# Mutating a minibinder against a PqqD family chaperone

The target is a lasso peptide biosynthesis chaperone of the PqqD family, from Gammaproteobacteria.

Target sequence: MSELTLDCKLRRKPDQIFTDMDGDTVMMVPETGNYFGISGTGSRIWELLEAPQSITDIVEQICNEYEVTEQQCQQDTLSFCQSLVDNQLVDIQS

Starting design, an 86-residue minibinder: QLLDLFPIIPDPKEARRLIEEILKEKSDKPDEEDRQFVAMLVNFVFYHKEKAKEAGYDPEYLEKVKRYKKKMYEKIDEYFEKKRNQ

The predicted pose of the binder on its target:
């Protein structure tokens, strides 16, 4: 599997270690020993992914909360979520 | 753009020393979860210290590092307090 679509549902993998750091998120993936930071709006997306979310739903939520165009939001959210999947931070739900 | 996921390269020697100092101070027998949590926060702070250095020690970056360091200790205290009460 390679590229996400707007209809894909995602959810955070269980057992990630993470916390808030002054509006950003810092996390550690126990399986790989890798550390990551998430800044800005990405922290909100990480929060939303506690439950299964389609990318369409994420985009709607972010557009409602931030001053961004829908097209820019769609593009950035897809790219960001792809990064989360590629780094084993989220799963694609069936 | 709006979103950024960035990798944090772990463990300069100073980060490892601080991690061990904190664990020794906060716990008699730290477990792997304790170590992972503390290491995560310390490495995050050190990542931003390196960014400040790369920016020529710009005061704005230095103030950000100070805020992150303060937040780190707050989160560590909260973590161990919850652990003791569990």
């Amino acid at each position: 599997m390679s590229e996400l679509t707007l209809d894909c549902k995602l959810r955070r993998k269980p057992d990630q270690i993470f916390t808030d750091m002054d509006g950003d998120t810092v996390m550690m993936v126990p399986e790989t020993g890798n550390y990551f930071g998430i800044s800005g709006t990405g922290s909100r997306i990480w929060e939303l992914l506690e439950a299964p979310q389609s990318i369409t739903d994420i985009v709607e939520q972010i557009c409602n909360e931030y001053e961004v165009t829908e097209q820019q939001c769609q593009q950035d959210t897809l790219s960001f979520c792809q990064s989360l999947v590629d780094n084993q931070l989220v799963d694609i739900q069936s | 753009q709006l979103l950024d996921l960035f990798p944090i390269i772990p463990d300069p020697k100073e980060a490892r020393r601080l991690i061990e100092e904190i664990l020794k101070e906060k716990s008699d027998k730290p477990d792997e979860e304790d170590r992972q949590f503390v290491a995560m926060l310390v490495n995050f702070v050190f990542y931003h210290k390196e960014k400040a250095k790369e920016a020529g020690y710009d005061p704005e970056y230095l103030e950000k590092v100070k805020r992150y360091k303060k937040k780190m200790y707050e989160k560590i205290d909260e973590y161990f307090e919850k652990k003791r009460n569990q």

The binder's N-terminal strand pairs with the target's sheet: the backbones of binder D4, F6 and I8 hydrogen-bond to target S39, G37 and Y35. Binder L3 and L5 lie against a largely nonpolar surface around target F80. The binder's second and third helices cover target M21, V26 and M28, and binder R67 forms a salt bridge with target D22.

All structures and binding effects here are computed from a model's assessment of the interface, not measured. Each variant is compared with the parent sequence, the best design up to that point.

## L2P and L3M

This variant is a better predicted binder and becomes the parent sequence. Binder M3 touches the same target residues as leucine did: T41, I45, D76 and F80. Binder position 2 only grazes the target before and after. The longer, more flexible methionine may fit its site better, but the contacts do not explain the gain.

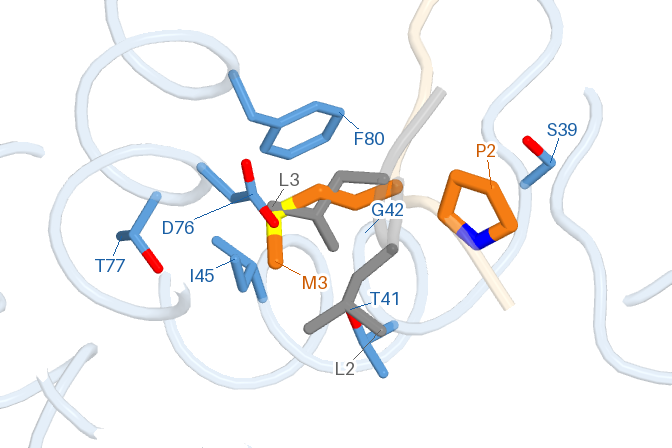
L3M and L2P near target T41, I45 and F80, with old side chains gray, new ones orange and target residues blue. Here and below, any dashes link polar atoms that lie close in one sampled model; a bond that most other predictions lack is treated as absent in the text.

## F6Y, I9E, A39S and E50K

Together these give a predicted gain, and all are carried forward. Binder Y6 keeps phenylalanine's backbone bond to target G37 and its packing against G37 and I38. The other mutated positions make little or no contact. The N-terminus settles closer, with binder Q1 reaching target Y66, binder P2 bonding to the target T41 backbone and binder M3 touching target G42. No single mutation can be credited.

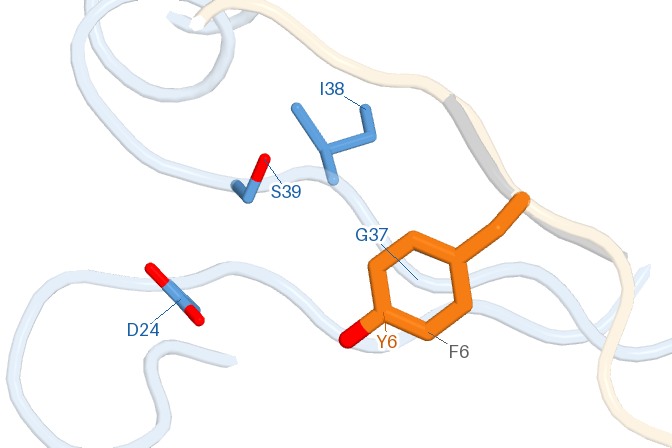
F6Y beside target D24, G37, I38 and S39.

## Q1G, D4E, E32L and N43Q

Predicted binding improves, making this the parent sequence. On the binder's second helix, the longer Q43 now rests against target Y35, and binder S39 hydrogen-bonds to that tyrosine. Binder E4 preserves aspartate's bonds to target S39, G1 gives up most of glutamine's contacts, and L32 stays off the interface. Closer engagement of target Y35 is a plausible source of the gain.

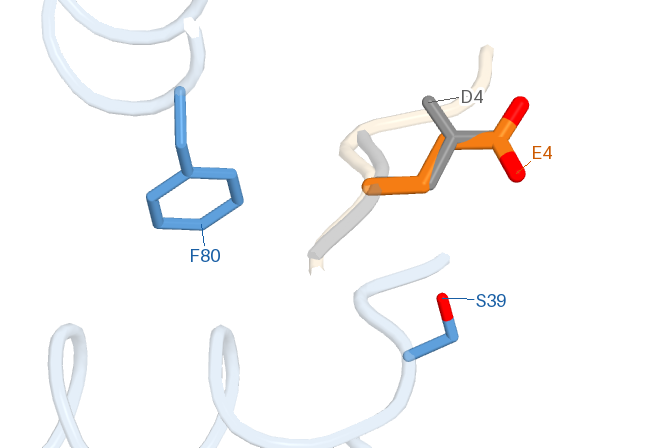
D4E beside target S39 and F80.

## E4D, Y6F, V65A and Y68F

Predicted binding is about the same, so the parent sequence stays. Binder D4 and F6 maintain the strand pairing, and position 65 makes no steady contact. Without its hydroxyl, binder F68 cannot hydrogen-bond to target D24; it also leaves target D22 but still covers M21. A new salt bridge from binder K71 to target D22 may compensate.

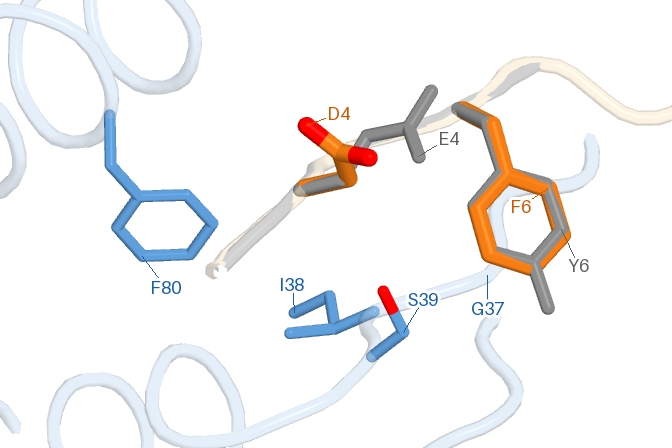
Y6F and E4D near target G37, I38, S39 and F80.

## M40T and F44M

The pair is a predicted loss and is dropped. Binder M40 spreads across the target's sheet, whereas the short threonine keeps only V26, M27 and M28, losing I17, F18 and Y35. Binder M44 still covers target M21 and V26. Reduced coverage at position 40 is the likelier cause, though neither mutation is tried alone.

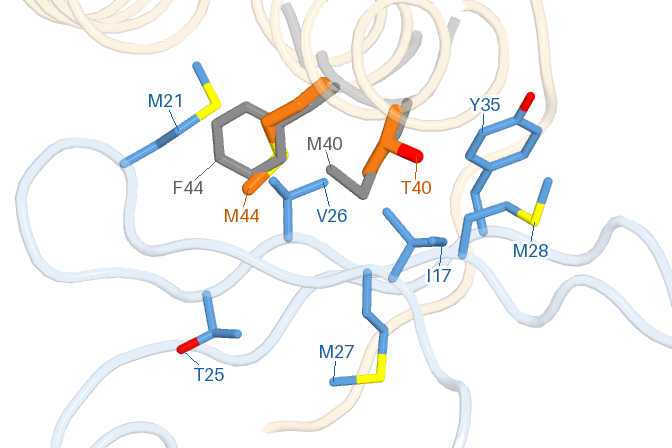
M40T and F44M against target I17, M21, V26, M28 and Y35.

## M3L and Y6F

This combination is a poorer predicted binder and is not kept. Binder L3 retains target I45, D76 and F80 but loses T41 and T77, which methionine reaches in the parent sequence. Binder F6 keeps tyrosine's contacts, so the evidence points toward position 3, where an unbranched chain seems to fit better.

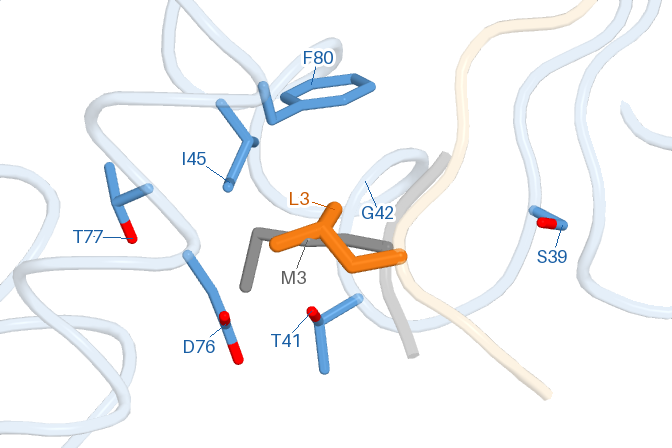
M3L among target T41, I45, D76, T77 and F80.

## Y6A, F44M, K64N and K71M

The result is a large predicted loss, and the parent sequence stands. Binder A6 keeps the backbone bond to target G37 but has no ring to lay over G37 and I38. Binder M44 and M71 still touch target M21, and position 64 is off the interface. Target glycine leaves room for a neighboring ring, so emptying that space probably contributes.

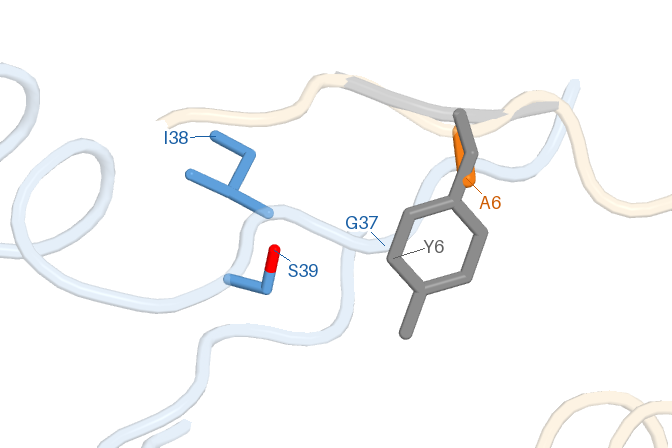
Y6A beside target G37, I38 and S39.

## P2L, Y6F, I8P and S39A

This variant is a much poorer predicted binder and is discarded. Proline has no backbone NH, and binder P8 loses the backbone bond to target Y35 along with contact with F36. Binder F6 and E4 lose their strand bonds too, binder A39 cannot hydrogen-bond to target Y35, and L2 remains peripheral. Proline likely disrupts the pairing along the strand.

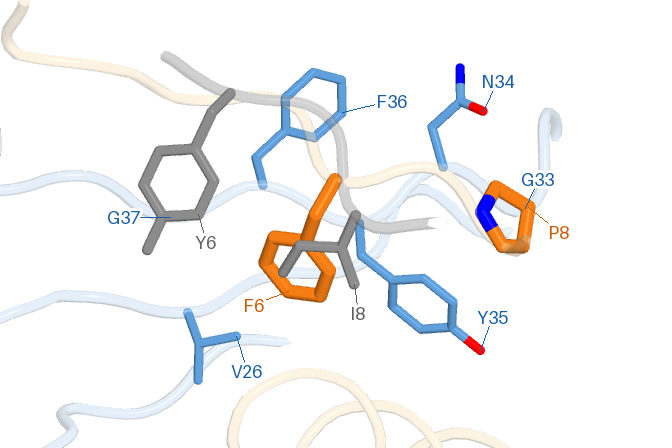
Y6F and I8P near target Y35, F36 and G37, with the old binder laid onto the new pose.

## P2Q, M3L, P7W and R67D

These bring a predicted loss and are set aside. Binder Q2 adds hydrogen bonds to target S39 and G40, and binder W7 extends to target N34. However, binder L3 again misses target T41 and T77, and D67 replaces the salt bridge to target D22 with a like charge. Those costs may outweigh the additions.

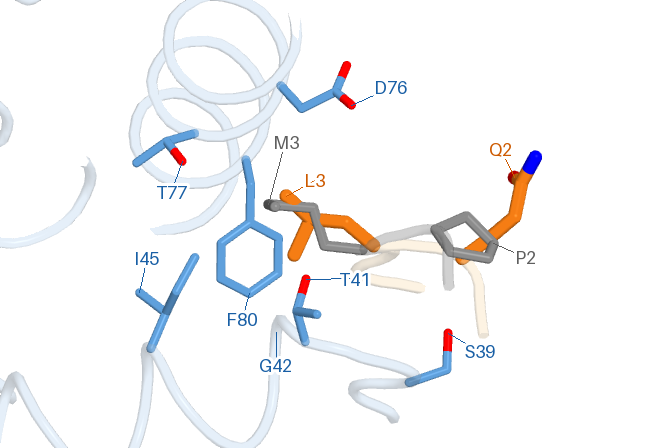
M3L and P2Q near target S39, T41, T77 and F80.

## P2F and Y6L

Predicted binding falls, leaving the parent sequence in place. Binder F2 gains packing against target T41, V68 and D76, but binder L6 covers only G37, losing I38. Hydrogen bonds from binder S39 and K75 also disappear. Leucine may be a poor substitute for a flat ring, although the mutations cannot be separated.

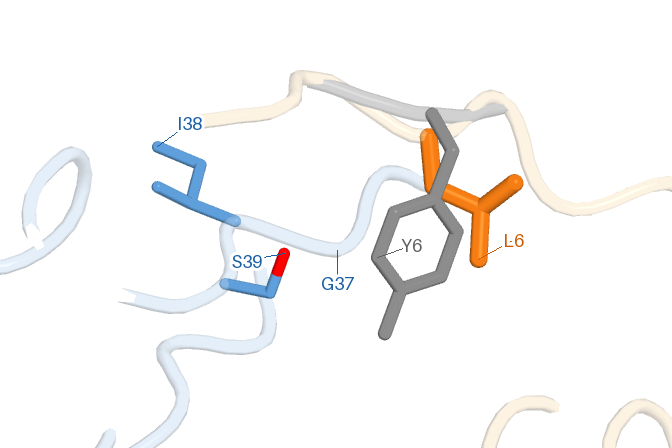
Y6L beside target G37, I38 and S39.

## P2L, E4Q, Y6E and Y68M

The variant is a poorer predicted binder and is dropped. Binder Q4 loses its bonds to target S39, E6 keeps only its backbone bond, and L2 makes slight contact. Binder M68 merely brushes target M21 and D24. With both rings gone and the strand loosened, a new salt bridge from binder K64 to target D24 appears insufficient.

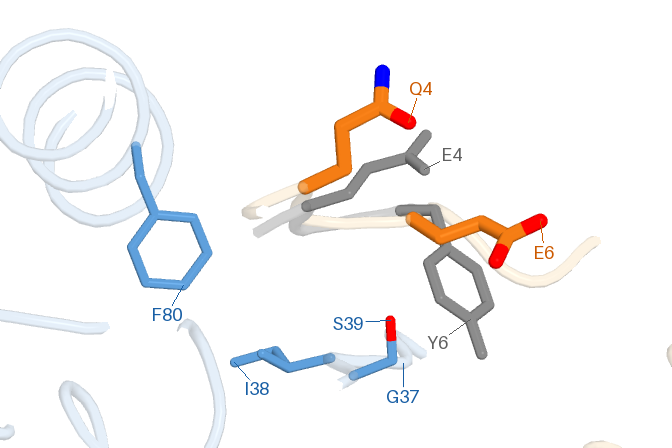
Y6E and E4Q near target G37, I38, S39 and F80.

## Y6K and F44Y

A large predicted loss follows, and neither is kept. Binder K6 stays paired with target G37 but no longer packs against G37 or I38. Binder Y44 retains phenylalanine's contacts and adds a hydrogen bond to target D24. The missing ring at position 6 is the more visible defect, though burying the new hydroxyl could also be costly.

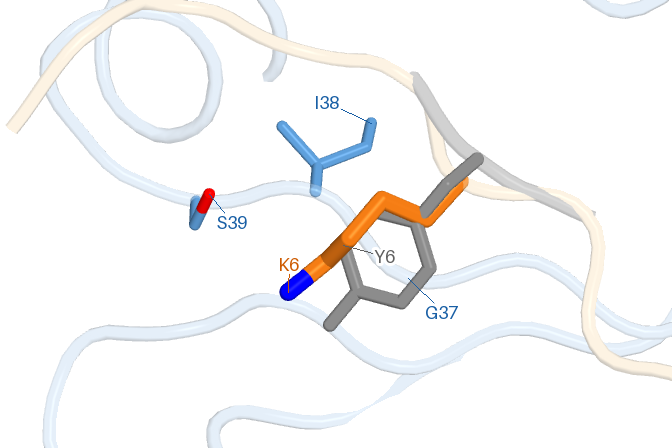
Y6K beside target G37, I38 and S39.

## R17E, S27T, Y57G and Y68F

The prediction is essentially unchanged, and the parent sequence remains. Binder positions 17, 27 and 57 make no steady target contact. Binder F68 still lies against target M21 and D22 while losing the bond to D24, which again suggests that the hydroxyl is dispensable.

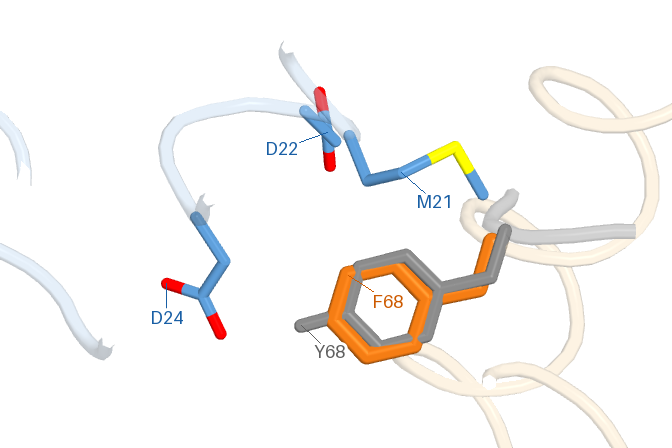
Y68F beside target M21, D22 and D24.

## M3Y and Y6N

This pair is a predicted loss and is not carried forward. Binder Y3 keeps methionine's contacts and hydrogen-bonds to target T77, while binder N6 loses the ring's packing. Binder E4 unpairs from target S39, and binder L5 leaves target F80. The bulky tyrosine may displace the strand, or the smaller asparagine may fail to steady it.

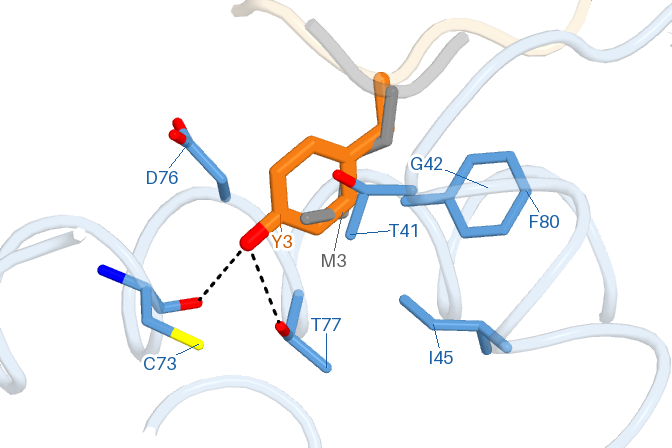
M3Y among target T41, I45, D76, T77 and F80.

## L5V, I8V, L41Y and M72H

Predicted binding drops sharply, so the parent sequence stays. Binder V5 no longer reaches target I38, N87 or L89, whereas V8 keeps isoleucine's contacts. Binder Y41 and H72 make no steady contact, and binder Y68 and K71 also come away from target M21. An underfilled pocket and an uncovered methionine could both contribute.

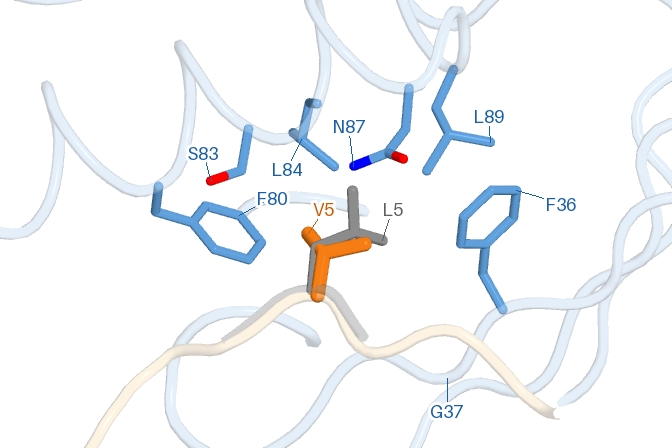
L5V among target F36, F80, L84, N87 and L89.

## M3L, P7G, I8H and R67H

The outcome is a predicted loss, and the variant is discarded. The pose shifts as the strand slips register: binder L3 enters the pocket formerly filled by L5, and binder G7 takes over the backbone bond to target Y35. Binder H8 hardly makes contact, and H67 trades the salt bridge with target D22 for a hydrogen bond. The shifted arrangement seems to fit less well.

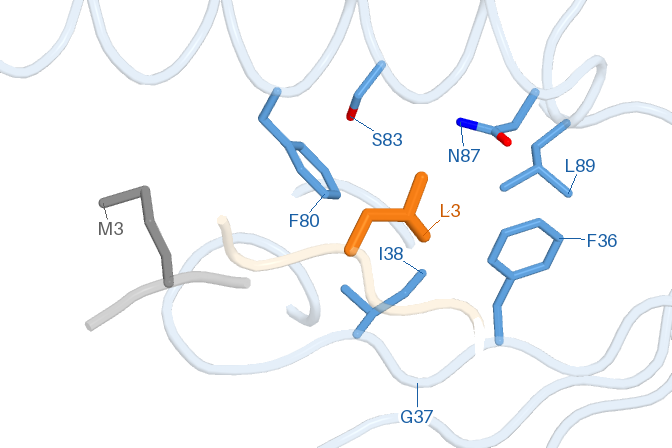
M3L near target F36, I38, F80 and L89, with the old binder laid onto the new pose.

## E4F, L5P, Y6F and S39A

This is a far poorer predicted binder and is not kept. Binder P5 retains target F80, S83 and L89 but loses F36, I38, L84 and N87. Binder F4 abandons target S39 for S79 and S83. Binder F6 holds its contacts, while A39 loses the bond to target Y35. Proline probably both underfills the pocket and distorts the strand.

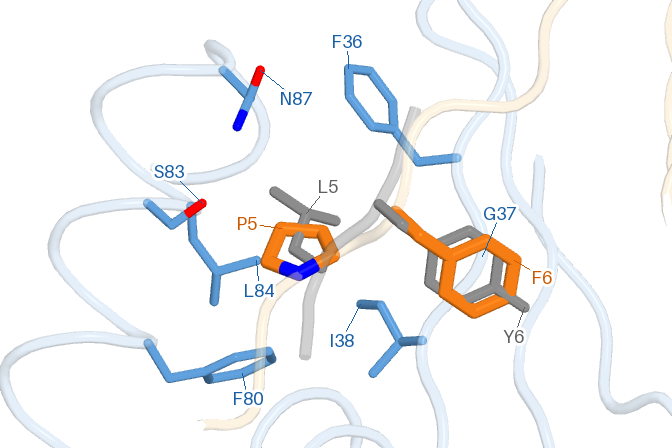
L5P and Y6F near target F36, G37, I38 and F80.

## G1Q and Y6F

There is no clear predicted change, so the parent sequence stands. Binder Q1 only skims target G40 and T41, and binder F6 reproduces tyrosine's contacts. Either ring appears adequate, which supports M3L as the cause of the loss when it accompanied Y6F.

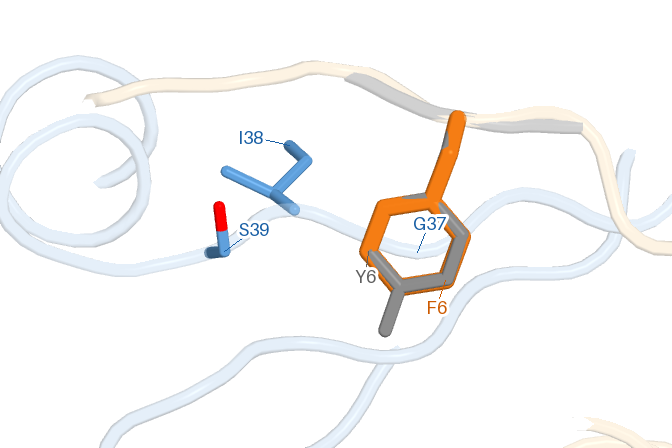
Y6F beside target G37, I38 and S39.

## What the target wants

The best design carries Q1G, L2P, L3M, D4E, F6Y, I9E, E32L, A39S, N43Q and E50K. It is a far better predicted binder than the start, with a confidently modelled interface.

Final sequence: GPMELYPIEPDPKEARRLIEEILKEKSDKPDLEDRQFVSMLVQFVFYHKKKAKEAGYDPEYLEKVKRYKKKMYEKIDEYFEKKRNQ

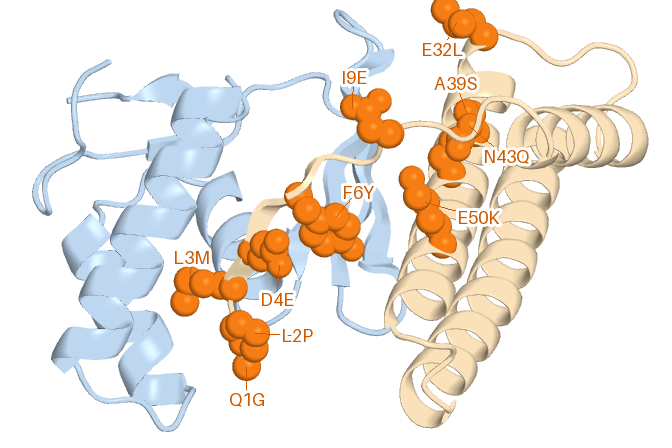
The final complex, with the target pale blue, the binder pale orange and side chains that differ from the start as orange spheres.

The predictions favor an intact strand, with binder positions 4, 6 and 8 paired to target S39, G37 and Y35. Along it, they favor methionine at 3, leucine at 5 filling the pocket between target F36, F80 and L89, and tyrosine or phenylalanine at 6 over target G37 and I38.

On the helices, they favor a long nonpolar M40 across the target's sheet, with binder L41, F44 and a ring at 68 covering target M21. Binder S39 and Q43 suit target Y35, and binder R67 complements target D22. Most of these preferences are inferred from combined mutations.

The changes to avoid, by these predictions, are proline at binder positions 5 or 8, a nonaromatic residue at 6, shorter side chains at 5 or 40, and a negative charge facing target D22. Added hydrogen bonds do not appear to make up for lost packing or strand pairing.